# A minibinder against a DUF4258 domain-containing protein

The target is a DUF4258 domain-containing protein from Actinomycetes.

Target sequence: MKTIIHPRAFRHGLTEQQIRHAFATGVDTKRIRLRDADRFPPSWGIIGYDEGGRNIELVATPLANGDVLIFHARKLTKGFAREMREAKRL

Starting binder: NPPGEPPSAAERLDARAVGAEILAFLLRYNRREAEENGESEAEVRRKSRLAVQIAENAVRFLLRYHGQ

Predicted complex (target, then binder):
């Protein structure tokens, strides 16, 4: 499995290292939820943190080959945190 | 930041641009994979349909996110 970062995921000023660390920590701490569970392929909402402990929101989707595409990343917002509490567990 | 504000015209255009960029990226990615792995035309078509769905789902996510 590879994690692939779409160029648009950088538009909010995060580095690749911040995004990859946040993805790993979000997965490791099980802060990953299904968005649109009635649709295929699913979108995953993820909350992790960077090496400085800053909370980071991500959105990702699985690809047919088992890779993961991350297409959204930024500092955590209140709206995203609320949606994560309401979203289905993975 | 309170939810419920509908996305502006600019936000809708931005979400559609992101969708188009995601689709273009996935079509290039899938073509490269197909060439490297000798995938059939049917598999390429299946992955292209999934790429469209992924792009549509990304647009839907961004519009919902802004419309909170």
């Amino acid at each position: 499995m590879k994690t692939i970062i779409h160029p648009r995921a950088f538009r909010h000023g995060l580095t690749e290292q911040q995004i990859r660390h946040a993805f790993a920590t979000g997965v490791d701490t099980k802060r990953i939820r299904l968005r649109d569970a009635d649709r295929f392929p699913p979108s995953w909402g993820i909350i992790g943190y960077d090496e400085g402990g800053r909370n980071i929101e991500l959105v990702a989707t699985p690809l047919a080959n088992g890779d993961v595409l991350i297409f959204h990343a930024r500092k955590l917002t209140k709206g995203f945190a609320r949606e994560m509490r309401e979203a289905k567990r993975l | 930041n309170p939810p419920g504000e509908p996305p502006s015209a600019a936000e809708r255009l931005d979400a559609r641009a992101v969708g188009a960029e995601i689709l273009a990226f996935l079509l290039r990615y899938n073509r490269r994979e197909a060439e490297e792995n000798g995938e059939s035309e049917a598999e390429v078509r299946r992955k292209s349909r999934l790429a469209v769905q992924i792009a549509e789902n990304a647009v839907r996510f961004l519009l919902r996110y802004h419309g909170q």

Every structure and effect described here is a computational prediction, not a measurement.

## The contact faces of the two helices

The first mutant changes binder Glu33 to Ala, Arg60 to His and Phe61 to Lys, and is predicted to destabilize the complex. In the starting design, Phe61 of helix 2 rests on target Val59, His72 and Phe80, Arg60 lies against target Arg39, and Glu33 grazes target Asn65. The mutant cannot be placed reliably, but a charged lysine is plausibly a poor match for the largely nonpolar patch under Phe61. The starting design remains the template, the sequence on which new mutations are made.

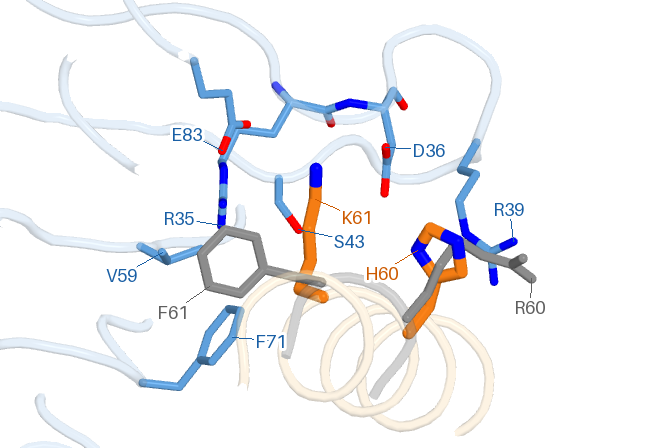
Phe61 to Lys and Arg60 to His near target Asp36, Arg39 and Val59, with old side chains gray, new ones orange and target residues blue. Dashes in these pictures mark polar contacts in a single prediction; the description keeps to bonds found in a majority of the models.

Changing Asp14 to Glu, Ile22 to Asn and Phe61 to Asp is expected to reduce affinity sharply. In the template, Asp14 forms salt bridges with target Arg8 and Arg11, and Ile22 covers target His6 and Phe71. No dependable binding geometry emerges for the mutant. Glu14 preserves the charge, so the likelier cause is the exchange of hydrophobic groups for polar ones on both helices. The template stands.

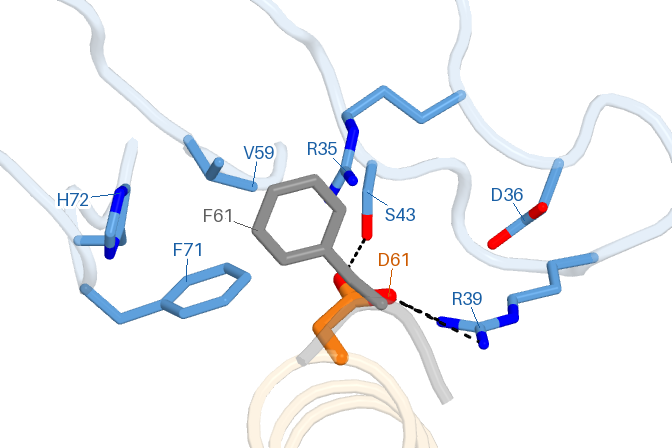
Phe61 to Asp beside target Asp36, Val59, Phe71 and His72.

With Val18 to Ile, Glu21 to Tyr and Tyr29 to Glu, the design is expected to be a much weaker binder and is set aside. Template Val18 leans on target Arg8, while Glu21 pairs with that arginine and hydrogen bonds to the backbone of target His6. Tyr29 lies on target Ile4 and Leu63 and hydrogen bonds to target Asn65 and Asp67. The mutant's placement is uncertain, but Tyr21 cannot form a salt bridge, and Glu29 would bring an acid toward target Asp67.

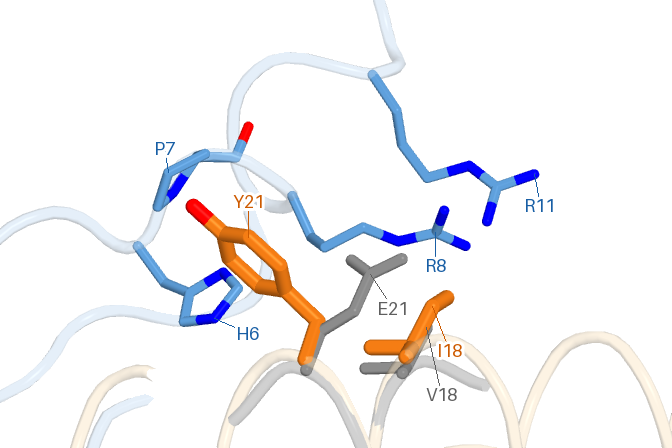
Glu21 to Tyr and Val18 to Ile, overlaid on the template's pose, with target His6, Pro7, Arg8 and Arg11.

## The ends of the helices

Together, Glu36 to Arg and Tyr65 to Asn are predicted to stabilize the complex, and this mutant becomes the template. The contacts do not explain why. Tyr65 rests on target Phe80, whereas Asn65 only brushes target Arg35. Position 36, previously without a steady partner, now puts a positive charge near target Lys2, and binder Asp14 loses its salt bridge to target Arg11.

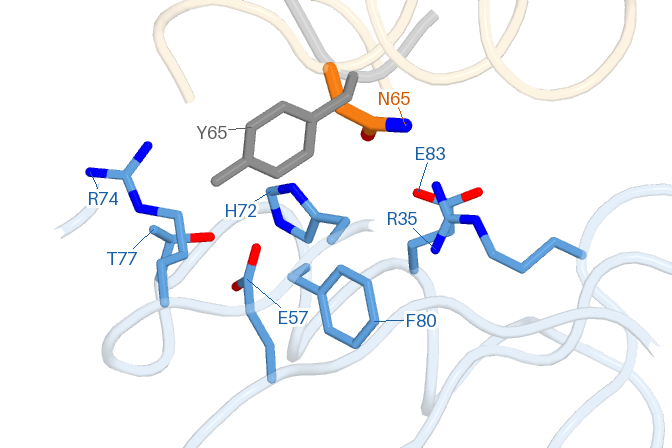
Tyr65 to Asn with target Arg35, His72 and Phe80.

The pair Asp14 to Arg and Arg32 to Glu is expected to enhance affinity and is carried forward. Neither position holds a steady target contact in the template or the mutant. Binder Glu33 does settle against target Asn65, so the effect may be indirect, perhaps a small adjustment of helix 1.

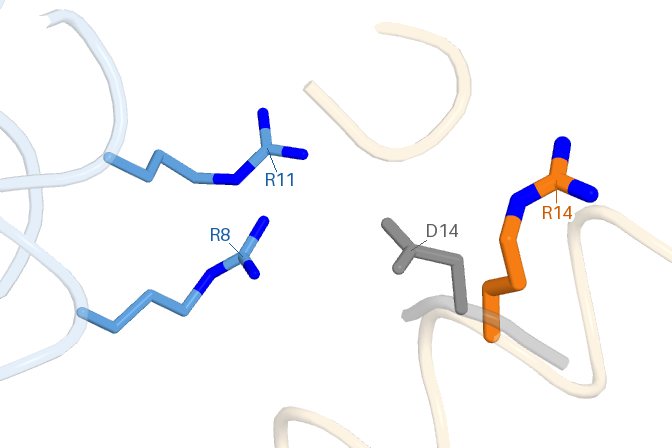
Asp14 to Arg with target Arg8 and Arg11.

## Target Ile4, Phe71 and the Pro41 loop

Mutating Phe25 to Tyr and Leu50 to Lys is predicted to destabilize the complex greatly, and neither is kept. Tyr25 touches the same target residues as phenylalanine: Ile4, His6, Pro7 and Leu69. Leu50 rests on target Phe40 and Pro41, while Lys50 only skims target Ala64, and binder Asn57 slips off target Arg39. A hydroxyl in a mostly nonpolar site may be costly, but its effect cannot be separated from the lysine's.

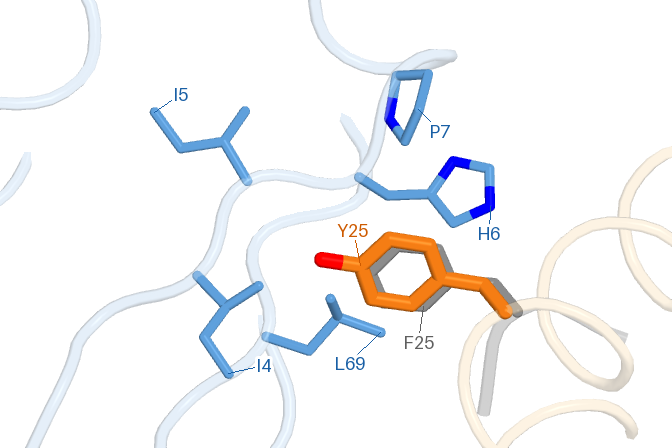
Phe25 to Tyr among target Ile4, His6, Pro7 and Leu69.

The mutant with Arg46 to Ala, Leu50 to Gln and Asn57 to Asp is expected to be a far weaker binder, leaving the template unchanged. Ala46 gives up only a marginal contact with target Ala64. Gln50 leaves target Phe40 but keeps Pro41 and hydrogen bonds to the Ala64 backbone. Position 57 is the likeliest source of the loss: asparagine touches target Arg39 and donates a hydrogen bond to the backbone of target Pro41, whereas aspartate lacks that donor and sits near the like charge of target Asp36.

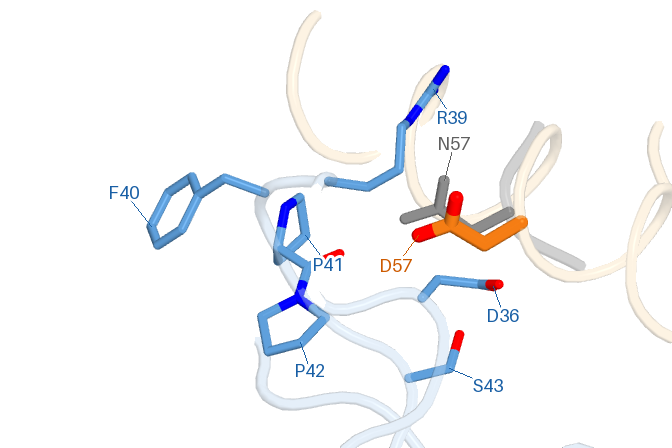
Asn57 to Asp beside target Asp36, Arg39, Phe40 and Pro41.

Combining Ile22 to Ser, Glu33 to Arg and Gln53 to Arg is expected to reduce affinity severely, and the mutant is dropped. In the template, Glu33 hydrogen bonds to target Asn65, and Gln53 lightly touches target Phe40 and Pro41. The new contacts cannot be read with confidence. Serine is probably too small and polar to cover target His6 and Phe71 as isoleucine does, although the arginines may contribute.

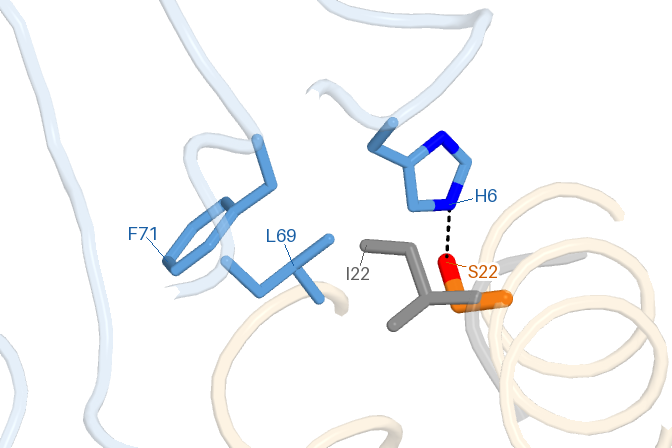
Ile22 to Ser with target His6, Leu69 and Phe71.

The set Ile22 to Leu, Ser48 to Leu and Arg60 to Glu is predicted to stabilize the complex and enters the template. Leu22 preserves the hydrophobic contact with target His6 and Phe71, and position 48 has no steady partner in either form. Arg60 pairs with target Asp36 but lies against the like charge of target Arg39. Glu60 instead forms a salt bridge with Arg39, plausibly turning repulsion into attraction. Nearby, binder Gln53 meets target Pro41, and Asn57 gains a hydrogen bond to the backbone of target Phe40. Binder Ala58 leaves target Phe71, and Phe61 leaves target Val59 and His72.

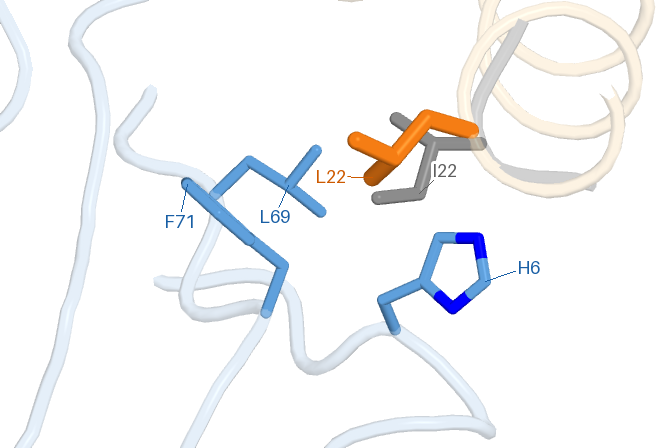
Ile22 to Leu with target His6, Leu69 and Phe71.

## The outer face of helix 1

Changing Arg16 to Met and Arg31 to Ala is expected to leave affinity about the same, so the template is retained. Neither position engages the target steadily before or after, which suggests that these charges contribute little to recognition.

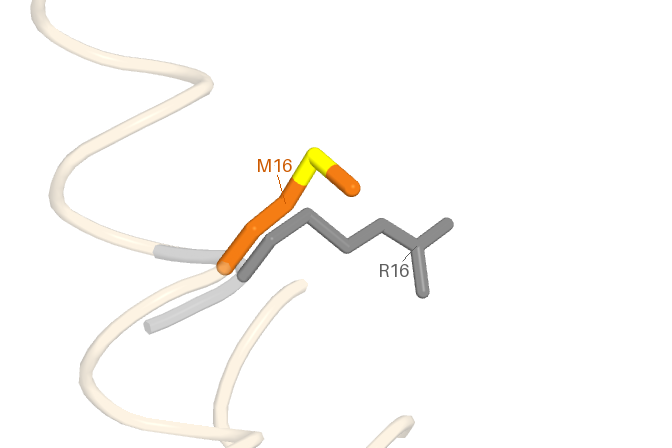
Arg16 to Met, with no target residue close enough to be drawn.

## The surfaces around target Arg8 and Arg39

Taken together, Glu21 to Gln, Ile54 to Phe and Asn57 to His are predicted to destabilize the complex strongly and are not adopted. Neutral Gln21 loses the salt bridge to target Arg8 and the backbone hydrogen bond to target His6. His57 touches target Arg39 and Phe40 but makes none of asparagine's backbone hydrogen bonds. Phe54 extends beyond target Pro41 and Thr61 to Leu69 and Phe71, while binder Leu22 loses Phe71. The wider packing apparently cannot repay the lost polar interactions, and the larger ring may itself crowd the site.

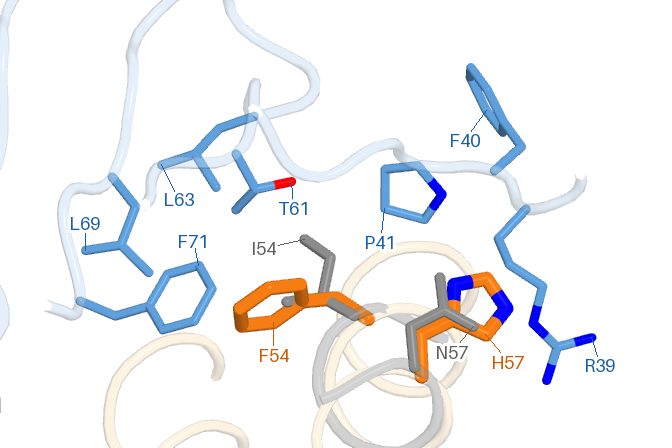
Asn57 to His and Ile54 to Phe with target Arg39, Phe40, Pro41, Thr61 and Phe71.

A mutant carrying Leu50 to Lys, Ile54 to Val and Glu60 to Gln is expected to be a much weaker binder, and the template stays. Its position on the target is unresolved. By inference, Gln60 forfeits the salt bridge to target Arg39, the shorter Val54 fills less space over target Pro41 and Thr61, and Lys50 brings a charge to where leucine meets target Phe40 and Pro41.

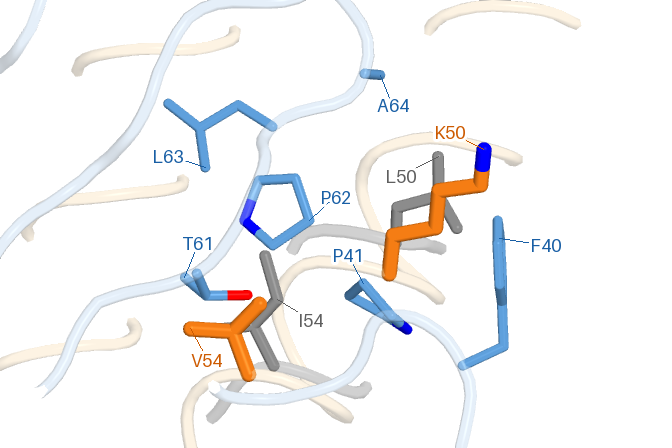
Leu50 to Lys and Ile54 to Val near target Phe40, Pro41, Thr61 and Ala64.

The adjacent mutations Val18 to Thr and Gly19 to Ala are expected to reduce affinity greatly, and this mutant is discarded. Thr18 retains valine's contact with target Arg8 and adds a hydrogen bond to it, while position 19 has no steady target contact either way. These local contacts do not account for the loss. Farther off, binder Asn57 loses its bond to the backbone of target Phe40 and binder Arg64 approaches target Arg35, so the added methyl at position 19 may shift how the helices sit together.

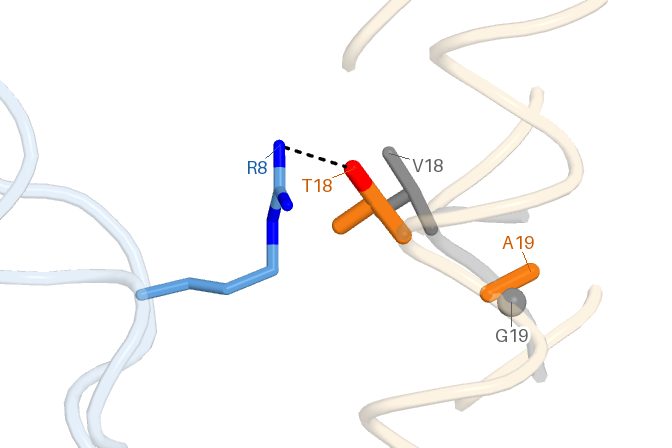
Val18 to Thr and Gly19 to Ala with target Arg8.

When Val18 to Thr comes with Leu50 to Ser and Val59 to Arg, the result is expected to be a stronger binder and becomes the template. Thr18 again hydrogen bonds to target Arg8, which points to Ala19 as the likely liability in the preceding mutant. Ser50 trades leucine's packing for faint contact with target Pro41 and Ala64, so a large hydrophobe is not essential here. Position 59 remains without a steady partner, and binder Phe61 gains contact with target Asp36. No single mutation can be credited with the gain.

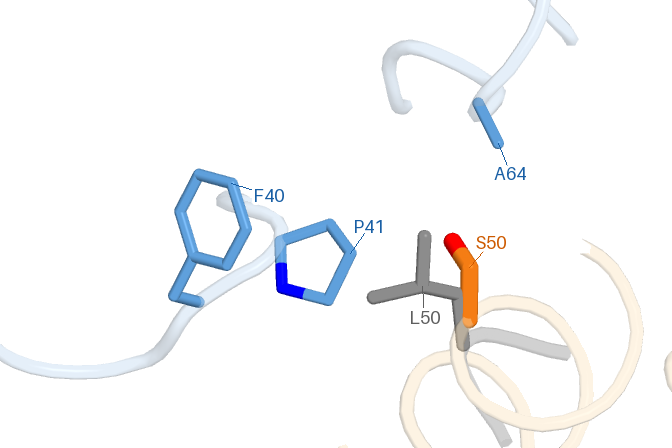
Leu50 to Ser with target Phe40, Pro41 and Ala64.

## From target Asp67 across to Asp36

Mutating Phe25 to Trp, Tyr29 to Leu and Gln53 to Ala is predicted to destabilize the complex severely, and none is retained. Trp25 keeps phenylalanine's partners, but Leu29 scarcely reaches target Ile4 and Leu63 and cannot hydrogen bond to target Asp67. Ala53 largely lets go of target Pro41. Binder Glu21 also loses its hydrogen bond to target His6, and binder Leu22 and Leu26 part from target Phe71 and Leu63, respectively. A bulkier ring at 25 and a shorter side chain at 29 may unseat helix 1.

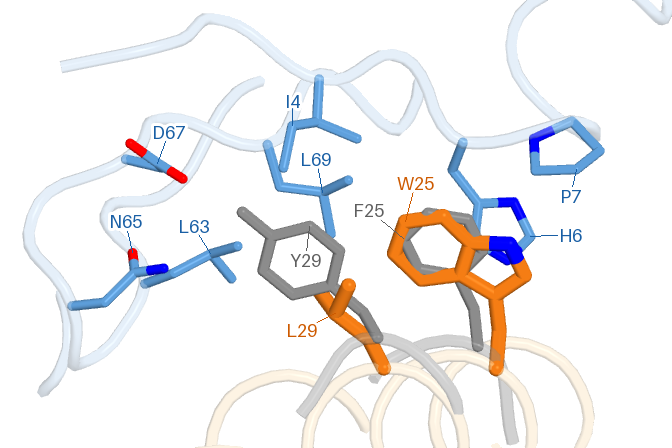
Phe25 to Trp and Tyr29 to Leu with target Ile4, His6, Leu63, Asp67 and Leu69.

Changing Glu33 to Asp and Asn57 to Arg is expected to reduce affinity sharply, so the template is kept. Some new contacts look favorable: Asp33 avoids glutamate's approach to target Asp67 and hydrogen bonds to target Asn65, while Arg57 pairs with target Asp36 and keeps the bond to the backbone of target Pro41. However, Arg57 loses the backbone bond to target Phe40 and puts positive charge against target Arg39. Binder Glu21 also loses its bond to target His6, and Leu22 leaves target Phe71, suggesting that the disturbance spreads across the interface.

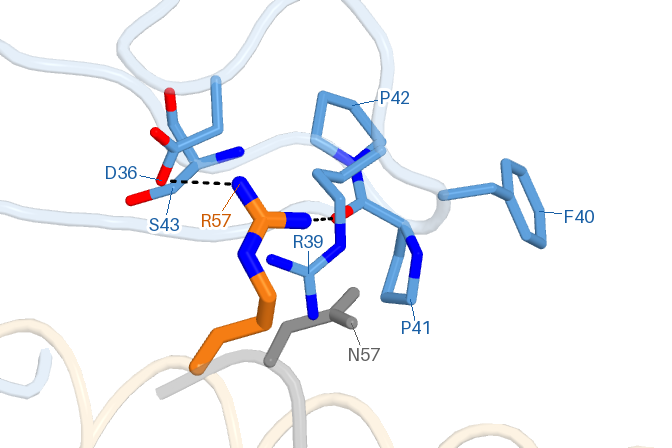
Asn57 to Arg beside target Asp36, Arg39, Phe40 and Pro41.

## The interface as a whole

The best design carries Asp14 to Arg, Val18 to Thr, Ile22 to Leu, Arg32 to Glu, Glu36 to Arg, Ser48 to Leu, Leu50 to Ser, Val59 to Arg, Arg60 to Glu and Tyr65 to Asn. It is expected to be a far stronger binder than the starting design, and its interface is predicted with confidence.

Final binder: NPPGEPPSAAERLRARATGAELLAFLLRYNREEAERNGESEAEVRRKLRSAVQIAENAREFLLRNHGQ

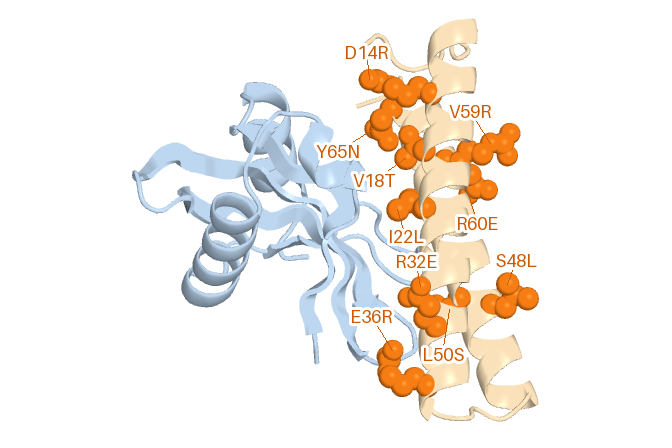
The final complex, with the target pale blue, the binder pale orange and side chains that differ from the start as orange spheres.

Because the mutations come in groups, preferences at single positions are inferences. On helix 1, the predictions favor a hydrophobic stripe of Leu22, Phe25, Leu26 and Tyr29 over target Ile4, His6, Leu63, Leu69 and Phe71. Polar groups secure its ends: Thr18 and an acidic Glu21 meet target Arg8, and Tyr29 hydrogen bonds to target Asp67.

On helix 2, they favor a medium-sized hydrophobe, Ile54, on target Pro41 and Thr61, a neutral amide, Asn57, bonded to the backbone of target Phe40 and Pro41, and an acid at 60 opposite target Arg39. Binder Phe61 stays aromatic, finishing against target Arg35 and Asp36, while position 50 can be as small as serine.

The predictions disfavor mutants with small polar residues at binder position 22, larger rings at 25, lysine or glutamine at 50, or a charge at 61, as well as those that replace Gly19, Glu21, Tyr29, Ile54 or Asn57.